# Antibody Fv variants against a Pseudonocardiaceae acyl carrier protein

The target was an acyl carrier protein from Pseudonocardiaceae, possibly a single domain of a larger protein. The modelled site was mostly helical, with exposed methionine and aromatic side chains among polar and charged residues.

Target sequence: MGQGGTPGRDDIVAILAGLDGRSADDVPERIESMELAWLVHQVEQRYGVRVELDEDQYGRMTTVSGAADVLREAIGTT

Starting Fv: VH: QVQLVQSGAEVKKPGASVKVSCKASGYNFALYPIHWVRQAPGQGLEWMGYILPLDGNAKYNEKFKGKATMTSDTSASTAYMELSSLRSDDTAVYYCARMSLSQFALDYWGQGTTVTVSS VL: DIVMTQSPSTLSASVGDRVTITCKASQSIDNYLAWYQQKPGKAPKLLISDTDRLESGVPSRFSGSGSGTEFTLTISSLQPDDFATYFCQQLSFSLSTFGQGTKLEIK

Predicted structure:
């Protein structure tokens, strides 16, 4: 569980499921661009942080696993 | 100062195509989805879809699949929308707008491009 | 598709009035709803995101509320600059949709 100020994989899947009202089991590993905007928005609201990413970080966020790594790196240093 | 500047008005005949441009400045163009929205004369706003310039992936409102094609050129910080097989009911103002990730809403809009289709 | 229905279609009001515009969703959406203001010949302008979060630079007489299927935009004391057309947009579903608009006219 990625508690204590950064989202883990399960947290990210739950957030993505909120877009379009999906079951968490139906959330694919690939993240589409509207889902990415949704994820960044939800992380900022839920974790009280500003998420500012460069192009390499954004490119890694095209998968759930990549998003977990990038967000841990971007949030965990603050 | 984020700014989206669209190409000028177009007058077309039925059956032609048109390509509208939307040049972005003041932010990292690749990282924010660009949405396209149309407004027919005297009508409301109609969502057409979006593109993420970073990977070039687009999503379309089903109504506009086969009509609209969205592309981008990241090196020119410009998004494009091409409308094919124009008919008179394609006459509208076409807007591009940036999707704010923090606001999860369309926070900056282009000035609009009027496309008039008449015989 | 989520249909967003605004009411009224046209609203006549005087400076100083309190006005309320309603946006109704065809099925439950979360609170990811935006409000836009559009003046003739101009692009829309974002007023409110997340149902009730006022955008920077928007006067505090504007407020939003709602949940589920019903959402409102309120202008507490109408000013001359507020005569415009207002649109809601749902952002809880990736195939986004706008309401049909409400034209606010001077009486």
């Amino acid at each position: 569980m990625g508690q204590g100020g950064t989202p883990g994989r399960d947290d990210i899947v739950a957030i993505l499921a909120g877009l379009d009202g999906r079951s968490a089991d139906d959330v694919p590993e690939r993240i589409e661009s509207m889902e990415l905007a949704w994820l960044v928005h939800q992380v900022e609201q839920r974790y009280g942080v500003r998420v500012e990413l460069d192009e390499d970080q954004y490119g890694r966020m095209t998968t759930v696993s990549g998003a977990a790594d990038v967000l841990r790196e971007a949030i965990g240093t603050t | 100062q984020v700014q989206l500047v669209q190409s000028g008005a177009e007058v077309k005949k039925p059956g032609a195509s048109v390509k509208v441009s939307c040049k972005a400045s003041g932010y990292n163009f690749a990282l924010y989805p660009i949405h396209w929205v149309r407004q027919a004369p005297g009508q409301g706003l109609e969502w057409m879809g979006y593109i993420l310039p970073l990977d070039g992936n687009a999503k379309y409102n089903e109504k506009f699949k086969g009509k609209a094609t969205m592309t981008s050129d990241t090196s020119a910080s410009t998004a494009y929308m091409e409308l094919s097989s124009l008919r008179s009911d394609d006459t509208a103002v076409y807007y591009c707008a940036r999707m704010s990730l923090s606001q999860f809403a369309l926070d900056y809009w282009g000035q609009g491009t009027t496309v008039t289709v008449s015989s | 598709d989520i249909v967003m229905t605004q009411s009224p279609s046209t609203l006549s009001a005087s400076v100083g009035d309190r006005v309320t515009i309603t946006c109704k969703a065809s099925q439950s959406i979360d609170n990811y709803l935006a409000w836009y203001q559009q003046k003739p010949g101009k692009a829309p302008k974002l007023l409110i995101s997340d149902t009730d979060r006022l955008e920077s630079g928007v006067p505090s007489r504007f407020s939003g509320s709602g949940s589920g299927t019903e959402f409102t935009l309120t202008i507490s004391s109408l000013q001359p600059d507020d005569f415009a057309t207002y649109f809601c947009q749902q952002l809880s579903f990736s195939l986004s949709t706008f309401g049909q608009g409400t034209k606010l006219e001077i009486k």

All structures and outcomes here were computed predictions, and none was measured at the bench. Binder residues carry the prefix HC (heavy chain) or LC (light chain), and residues without a prefix belong to the target. Numbering runs sequentially along each chain and follows no antibody scheme.

## Trial 1: LC R53S

LC R53, in CDR-L2, only grazed the target's H41 and Q45. With serine there, the design was about level with the start, which remained the running best. The serine made no lasting contact, and the arginine had probably contributed little in this pose.

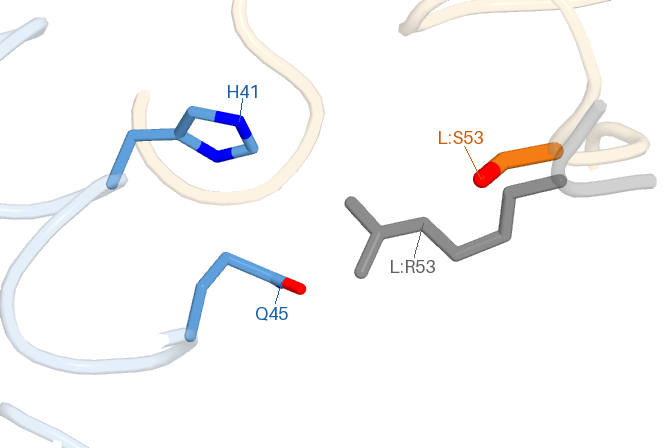
LC R53S near target H41 and Q45, with the old side chain in gray, the new one in orange and target residues in blue. Throughout, dashed lines are the polar contacts of just the one model drawn; the text follows the consensus of the predictions, so the two can differ.

## Trial 2: HC F104L

HC F104, in CDR-H3, lay against M34, A37, W38 and H41. Leucine in its place was inferior by the score and was dropped.

The leucine reached only W38, and the pose shifted. HC D55 gained a hydrogen bond to S33, but HC N28 lost its bond to E55, HC L101 left V40 and LC F93 left D20. The smaller side chain apparently could not span the helix face as the ring had.

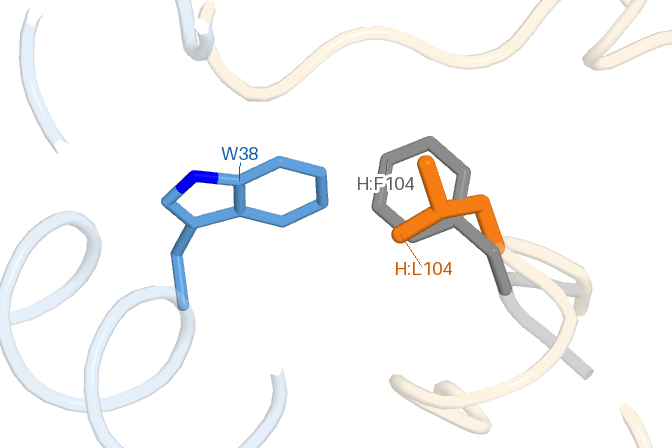
HC F104L beside target W38, with the old binder laid onto the new pose.

## Trial 3: HC L101H/S102P

In CDR-H3, HC L101 rested on A37, V40 and Y58, while HC S102 made a backbone hydrogen bond with H41 and a hydrogen bond to E44. Changing them to histidine and proline gave a far inferior design, and neither mutation was kept.

The variant could not be placed reliably on the target. A polar ring in a hydrophobic patch or a proline constraining the loop could have been responsible, but the trial did not separate them.

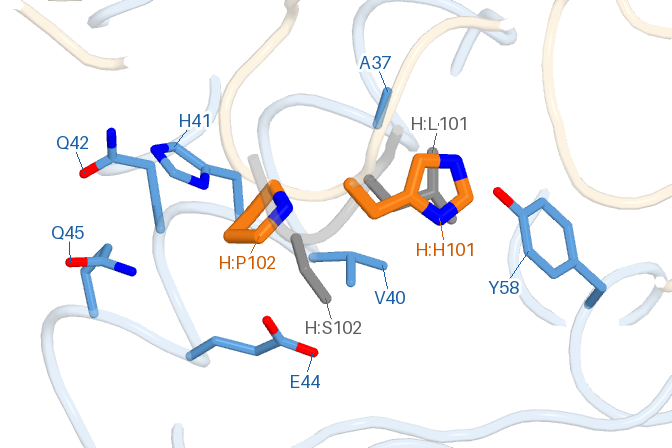
HC L101H/S102P laid onto the earlier pose, with target A37, V40, H41, Q42, E44, Q45 and Y58.

## Trial 4: HC F104Y

This mutation added a hydroxyl to the HC F104 ring that covered M34, A37, W38 and H41. The score hardly moved, so the start stayed the running best. Tyrosine touched the same residues, suggesting that the ring did the work and the hydroxyl was simply tolerated.

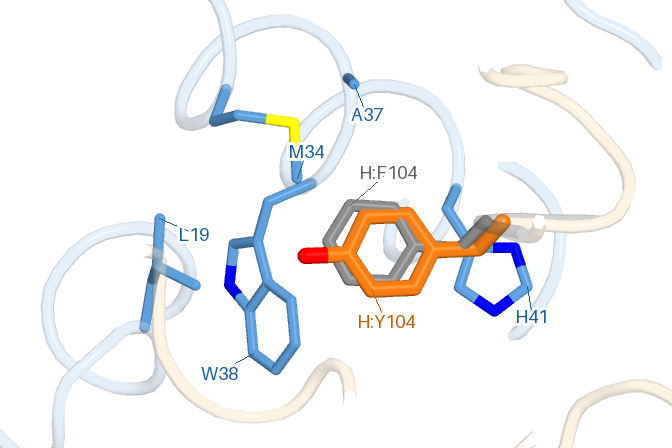
HC F104Y with target L19, M34, A37, W38 and H41.

## Trial 5: HC P33S/Y50L

HC P33, in CDR-H1, had no consistent target contact, whereas HC Y50, in CDR-H2, pressed against M34. The serine and leucine pair proved far inferior by the score and was set aside. No dependable pose emerged. Less aromatic cover for M34 and a looser CDR-H1 were both plausible causes.

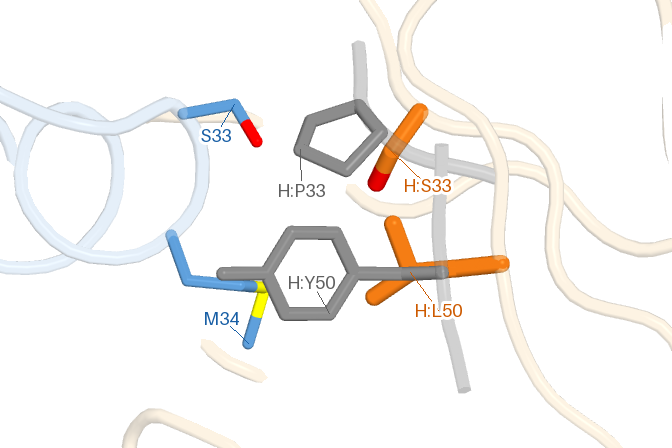
HC P33S/Y50L with target S33 and M34.

## Trial 6: HC F104H

Histidine replaced HC F104 over M34, A37, W38 and H41. The result was far inferior to the running best, and phenylalanine stayed. The pose was too uncertain to assign contacts. Since tyrosine had been tolerated and leucine had cost less, the position seemed to favor a large, mostly nonpolar surface that histidine's small, polar ring could not supply.

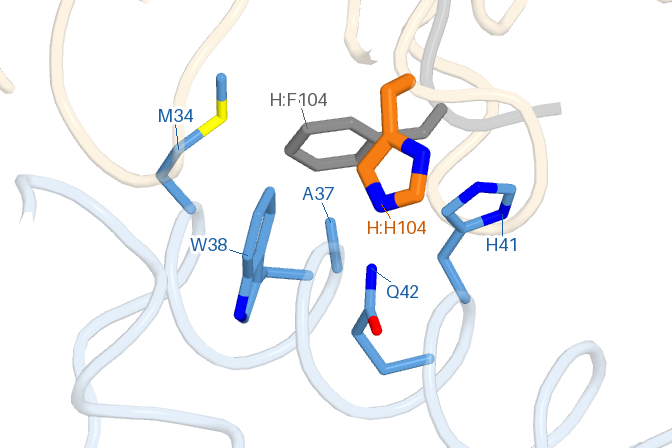
HC F104H laid onto the earlier pose, with target M34, A37, W38, H41 and Q42.

## Trial 7: HC N28T/L54E

HC N28, in CDR-H1, touched and hydrogen-bonded to E55, and HC L54, in CDR-H2, leaned on Y58. With threonine and glutamate, the design was superior by the score and became the running best.

The pose shifted. HC T28 held E55 with a backbone hydrogen bond as well as a side-chain one, while HC E54 only brushed R30. HC Y32 gained packing and a hydrogen bond with E55, and HC P33 met S33. In exchange, HC L31 left Y58, HC L52 left S33 and HC L101 left V40. Fuller hydrogen bonding around E55 may have helped, as may an acid near R30, but neither mutation was tried alone.

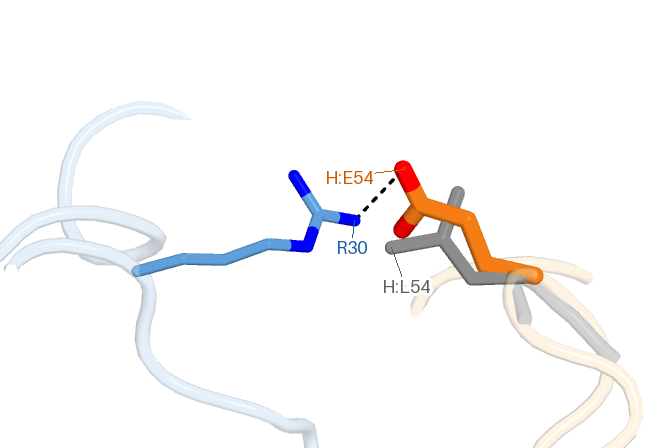
HC L54E near target R30, with the old binder laid onto the new pose.

## Trial 8: HC F104Y

Tyrosine was tried again at HC F104, which in the shifted pose touched M34, A37 and W38 but no longer H41. This time the variant was superior, and the mutation was carried forward.

HC Y104 kept those contacts and reached H41. HC M99 gained packing on A37 and LC D50 a hydrogen bond to Q45, while HC S102 lost a backbone hydrogen bond with Y58. The contrast with trial 4 suggested that tyrosine's extra reach mattered only once the pose had moved.

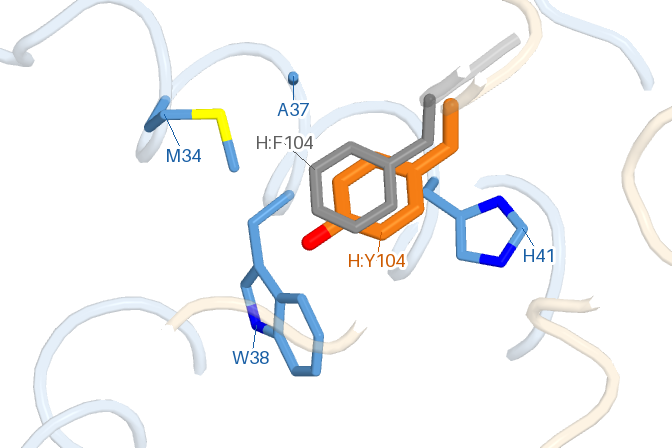
HC F104Y with target M34, A37, W38 and H41.

## Trial 9: HC Y50I

HC Y50, still against M34, became isoleucine. By the score this was far inferior, and tyrosine was retained.

Isoleucine also touched M34, but HC L52 lost E32, HC M99 lost A37 and HC Y104 lost M34. The flat ring probably supported the surrounding packing in a way a branched side chain could not, a reading also consistent with trial 5.

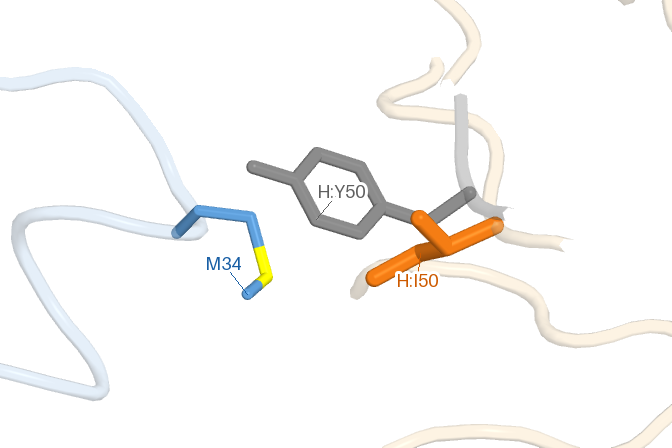
HC Y50I beside target M34.

## Trial 10: HC L52F

HC L52, in CDR-H2, sat against E32 and M34. Phenylalanine left the design far inferior to the running best and was discarded. There was no trustworthy pose to inspect, though the rigid ring may have been too bulky for the space leucine had filled.

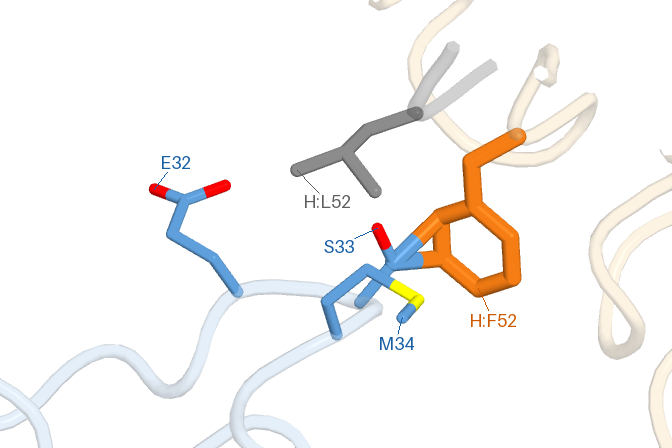
HC L52F with target E32, S33 and M34.

## Trial 11: LC Y32L

LC Y32, in CDR-L1, lay on W38 and H41 and hydrogen-bonded to Q42. The leucine variant came out superior by the score and took over as the running best.

Leucine kept both packing partners but gave up the Q42 bond. HC L101 gained L36, while HC M99 lost A37 and HC Y104 lost M34 and H41. A smaller side chain may have let the helix settle differently, but the contacts, mostly losses, did not explain the gain.

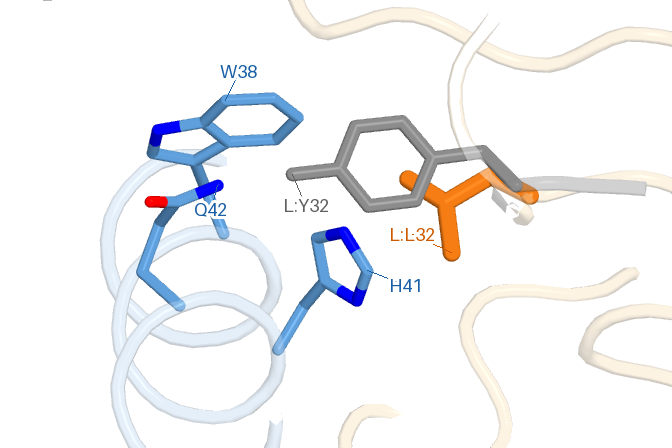
LC Y32L with target W38, H41 and Q42.

## Trial 12: HC Q103S

HC Q103 lay in CDR-H3 without any persistent target contact. Shortening it to serine made no appreciable difference, and the running best was unchanged. Serine did not engage the target either, which likely explained the indifference.

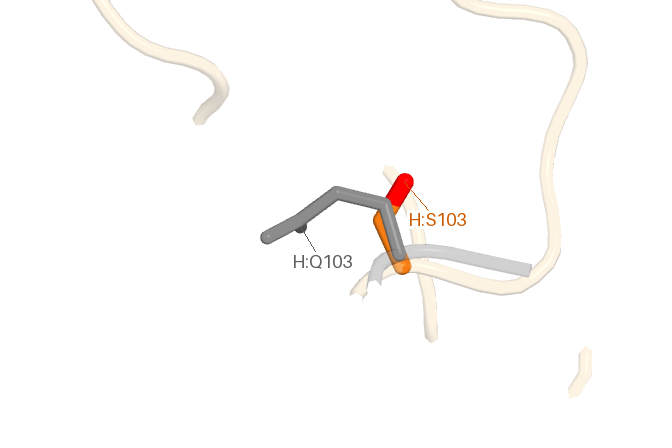
HC Q103S, with no target residue close enough to be drawn.

## Trial 13: LC D30G

LC D30, in CDR-L1, hydrogen-bonded to H41. Glycine there scored about the same and was not adopted. It made no stable contact, but LC N31 gained a hydrogen bond to Q45, HC M99 regained A37 and HC Y104 regained H41. These may have offset the missing bond.

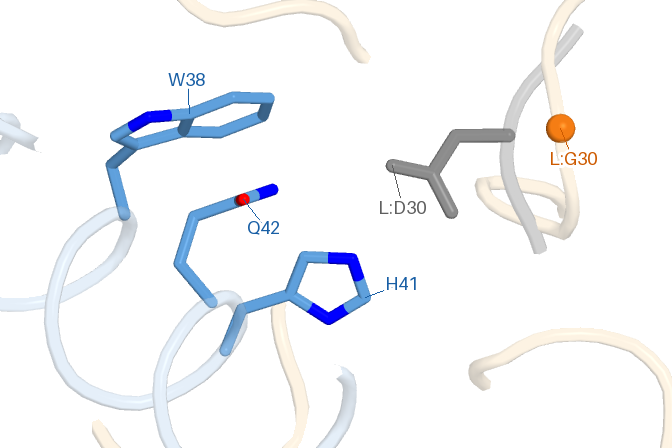
LC D30G with target W38, H41 and Q42.

## Trial 14: HC S102R

By this point HC S102 only skimmed V40, E44, V51 and Y58. Arginine was inferior by the score, so serine stayed.

The arginine packed against E52 and formed a salt bridge with it, while LC F93 lost W38. An exposed ion pair often yields little once desolvation is paid for, and this one perhaps failed to make up for disturbed aromatic packing.

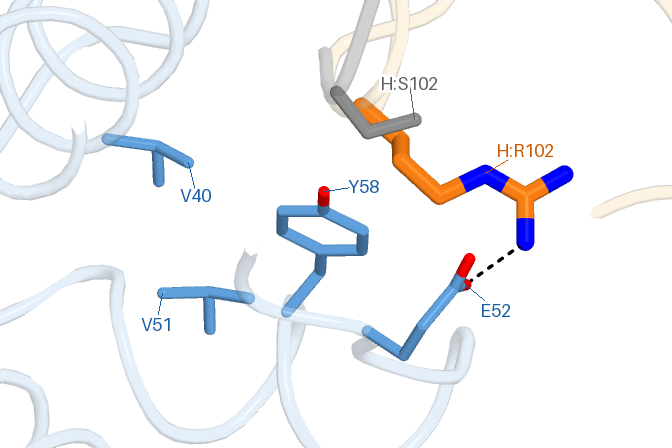
HC S102R with target V40, V51, E52 and Y58.

## Trial 15: HC L101W

HC L101 nestled among L36, A37 and Y58. Enlarging it to tryptophan produced a far inferior variant, which was not kept. The indole retained A37 and Y58 but touched L53 instead of L36. It may have been too large to sit where leucine did, although that modest exchange did not account for so large a drop.

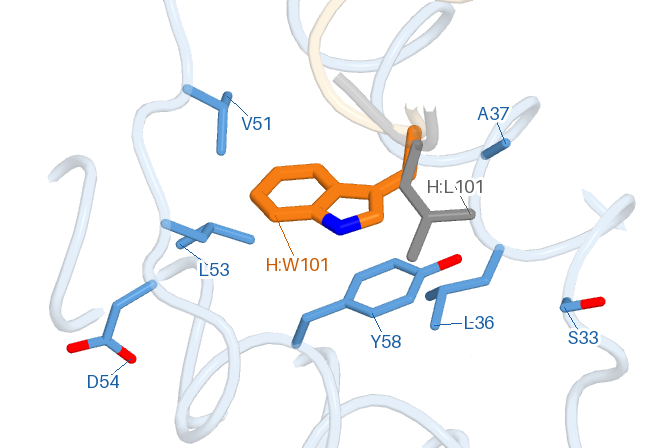
HC L101W with target S33, L36, A37, V51, L53, D54 and Y58.

## Trial 16: HC H35N/LC R53N

HC H35 made only light contact with M34. LC R53 now formed a salt bridge with E44 and lay against the target's R50, despite their like charges. Asparagine at both positions was far inferior by the score, and the running best stood.

HC N35 had no sustained contact, and LC N53 scarcely reached R50. HC N57 lost its hydrogen bond to E32, and LC F93 lost E35. On the other side of the balance, HC Y104 met H41, and LC D50 left the like-charged E44 to pack and hydrogen-bond with H41. Either the lost salt bridge or altered support near M34 could have caused the drop. Trial 1 could not settle this, because LC R53 had made no salt bridge then.

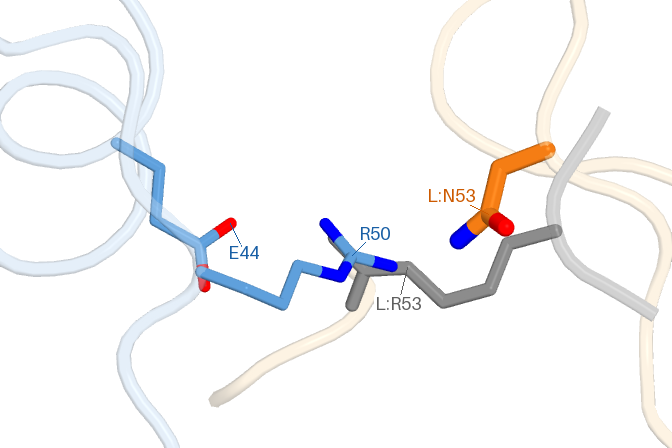
LC R53N with target E44 and R50.

## The design with HC N28T/L54E/F104Y and LC Y32L

The best design overall came from trial 11 and also carried the mutations of trials 7 and 8. It was far superior to the start by the score, and its interface was predicted with confidence.

Final Fv: VH: QVQLVQSGAEVKKPGASVKVSCKASGYTFALYPIHWVRQAPGQGLEWMGYILPEDGNAKYNEKFKGKATMTSDTSASTAYMELSSLRSDDTAVYYCARMSLSQYALDYWGQGTTVTVSS VL: DIVMTQSPSTLSASVGDRVTITCKASQSIDNLLAWYQQKPGKAPKLLISDTDRLESGVPSRFSGSGSGTEFTLTISSLQPDDFATYFCQQLSFSLSTFGQGTKLEIK

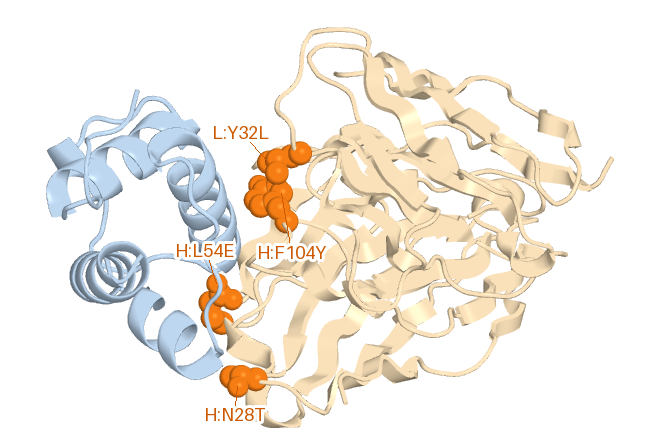
The whole final complex, with the target in pale blue, the binder in pale orange and the side chains that differ from the start as orange spheres.

## What the predictions favored against this target

The predictions favored a closely fitted hydrophobic center. HC P33, HC Y50, HC L52, HC M99 and LC F93 surrounded M34, and HC L101 lay against L36, A37 and Y58. HC Y104, LC L32 and LC F93 covered W38. The preferred side chains were tyrosine at HC 50, a six-membered aromatic ring at HC 104 (tyrosine in the later pose), and leucine at HC 52, HC 101 and LC 32.

Around that center, the favored design used polar partners: HC T28 and HC Y32 for E55, HC E54 for S33 and R30, HC N57 for E32, and LC R53 for E44. The separate worth of these contacts was not established. HC 103 tolerated serine, and LC 30 tolerated glycine.

The predictions disfavored bulky aromatics at HC 52 and HC 101, isoleucine at HC 50, leucine or histidine at HC 104, and arginine in place of the small HC S102. HC L101H/S102P, HC P33S/Y50L and HC H35N/LC R53N were disfavored as pairs. Overall, side-chain fit appeared to matter more than an added polar contact, and a neutral mutation was worth trying again after the pose had shifted.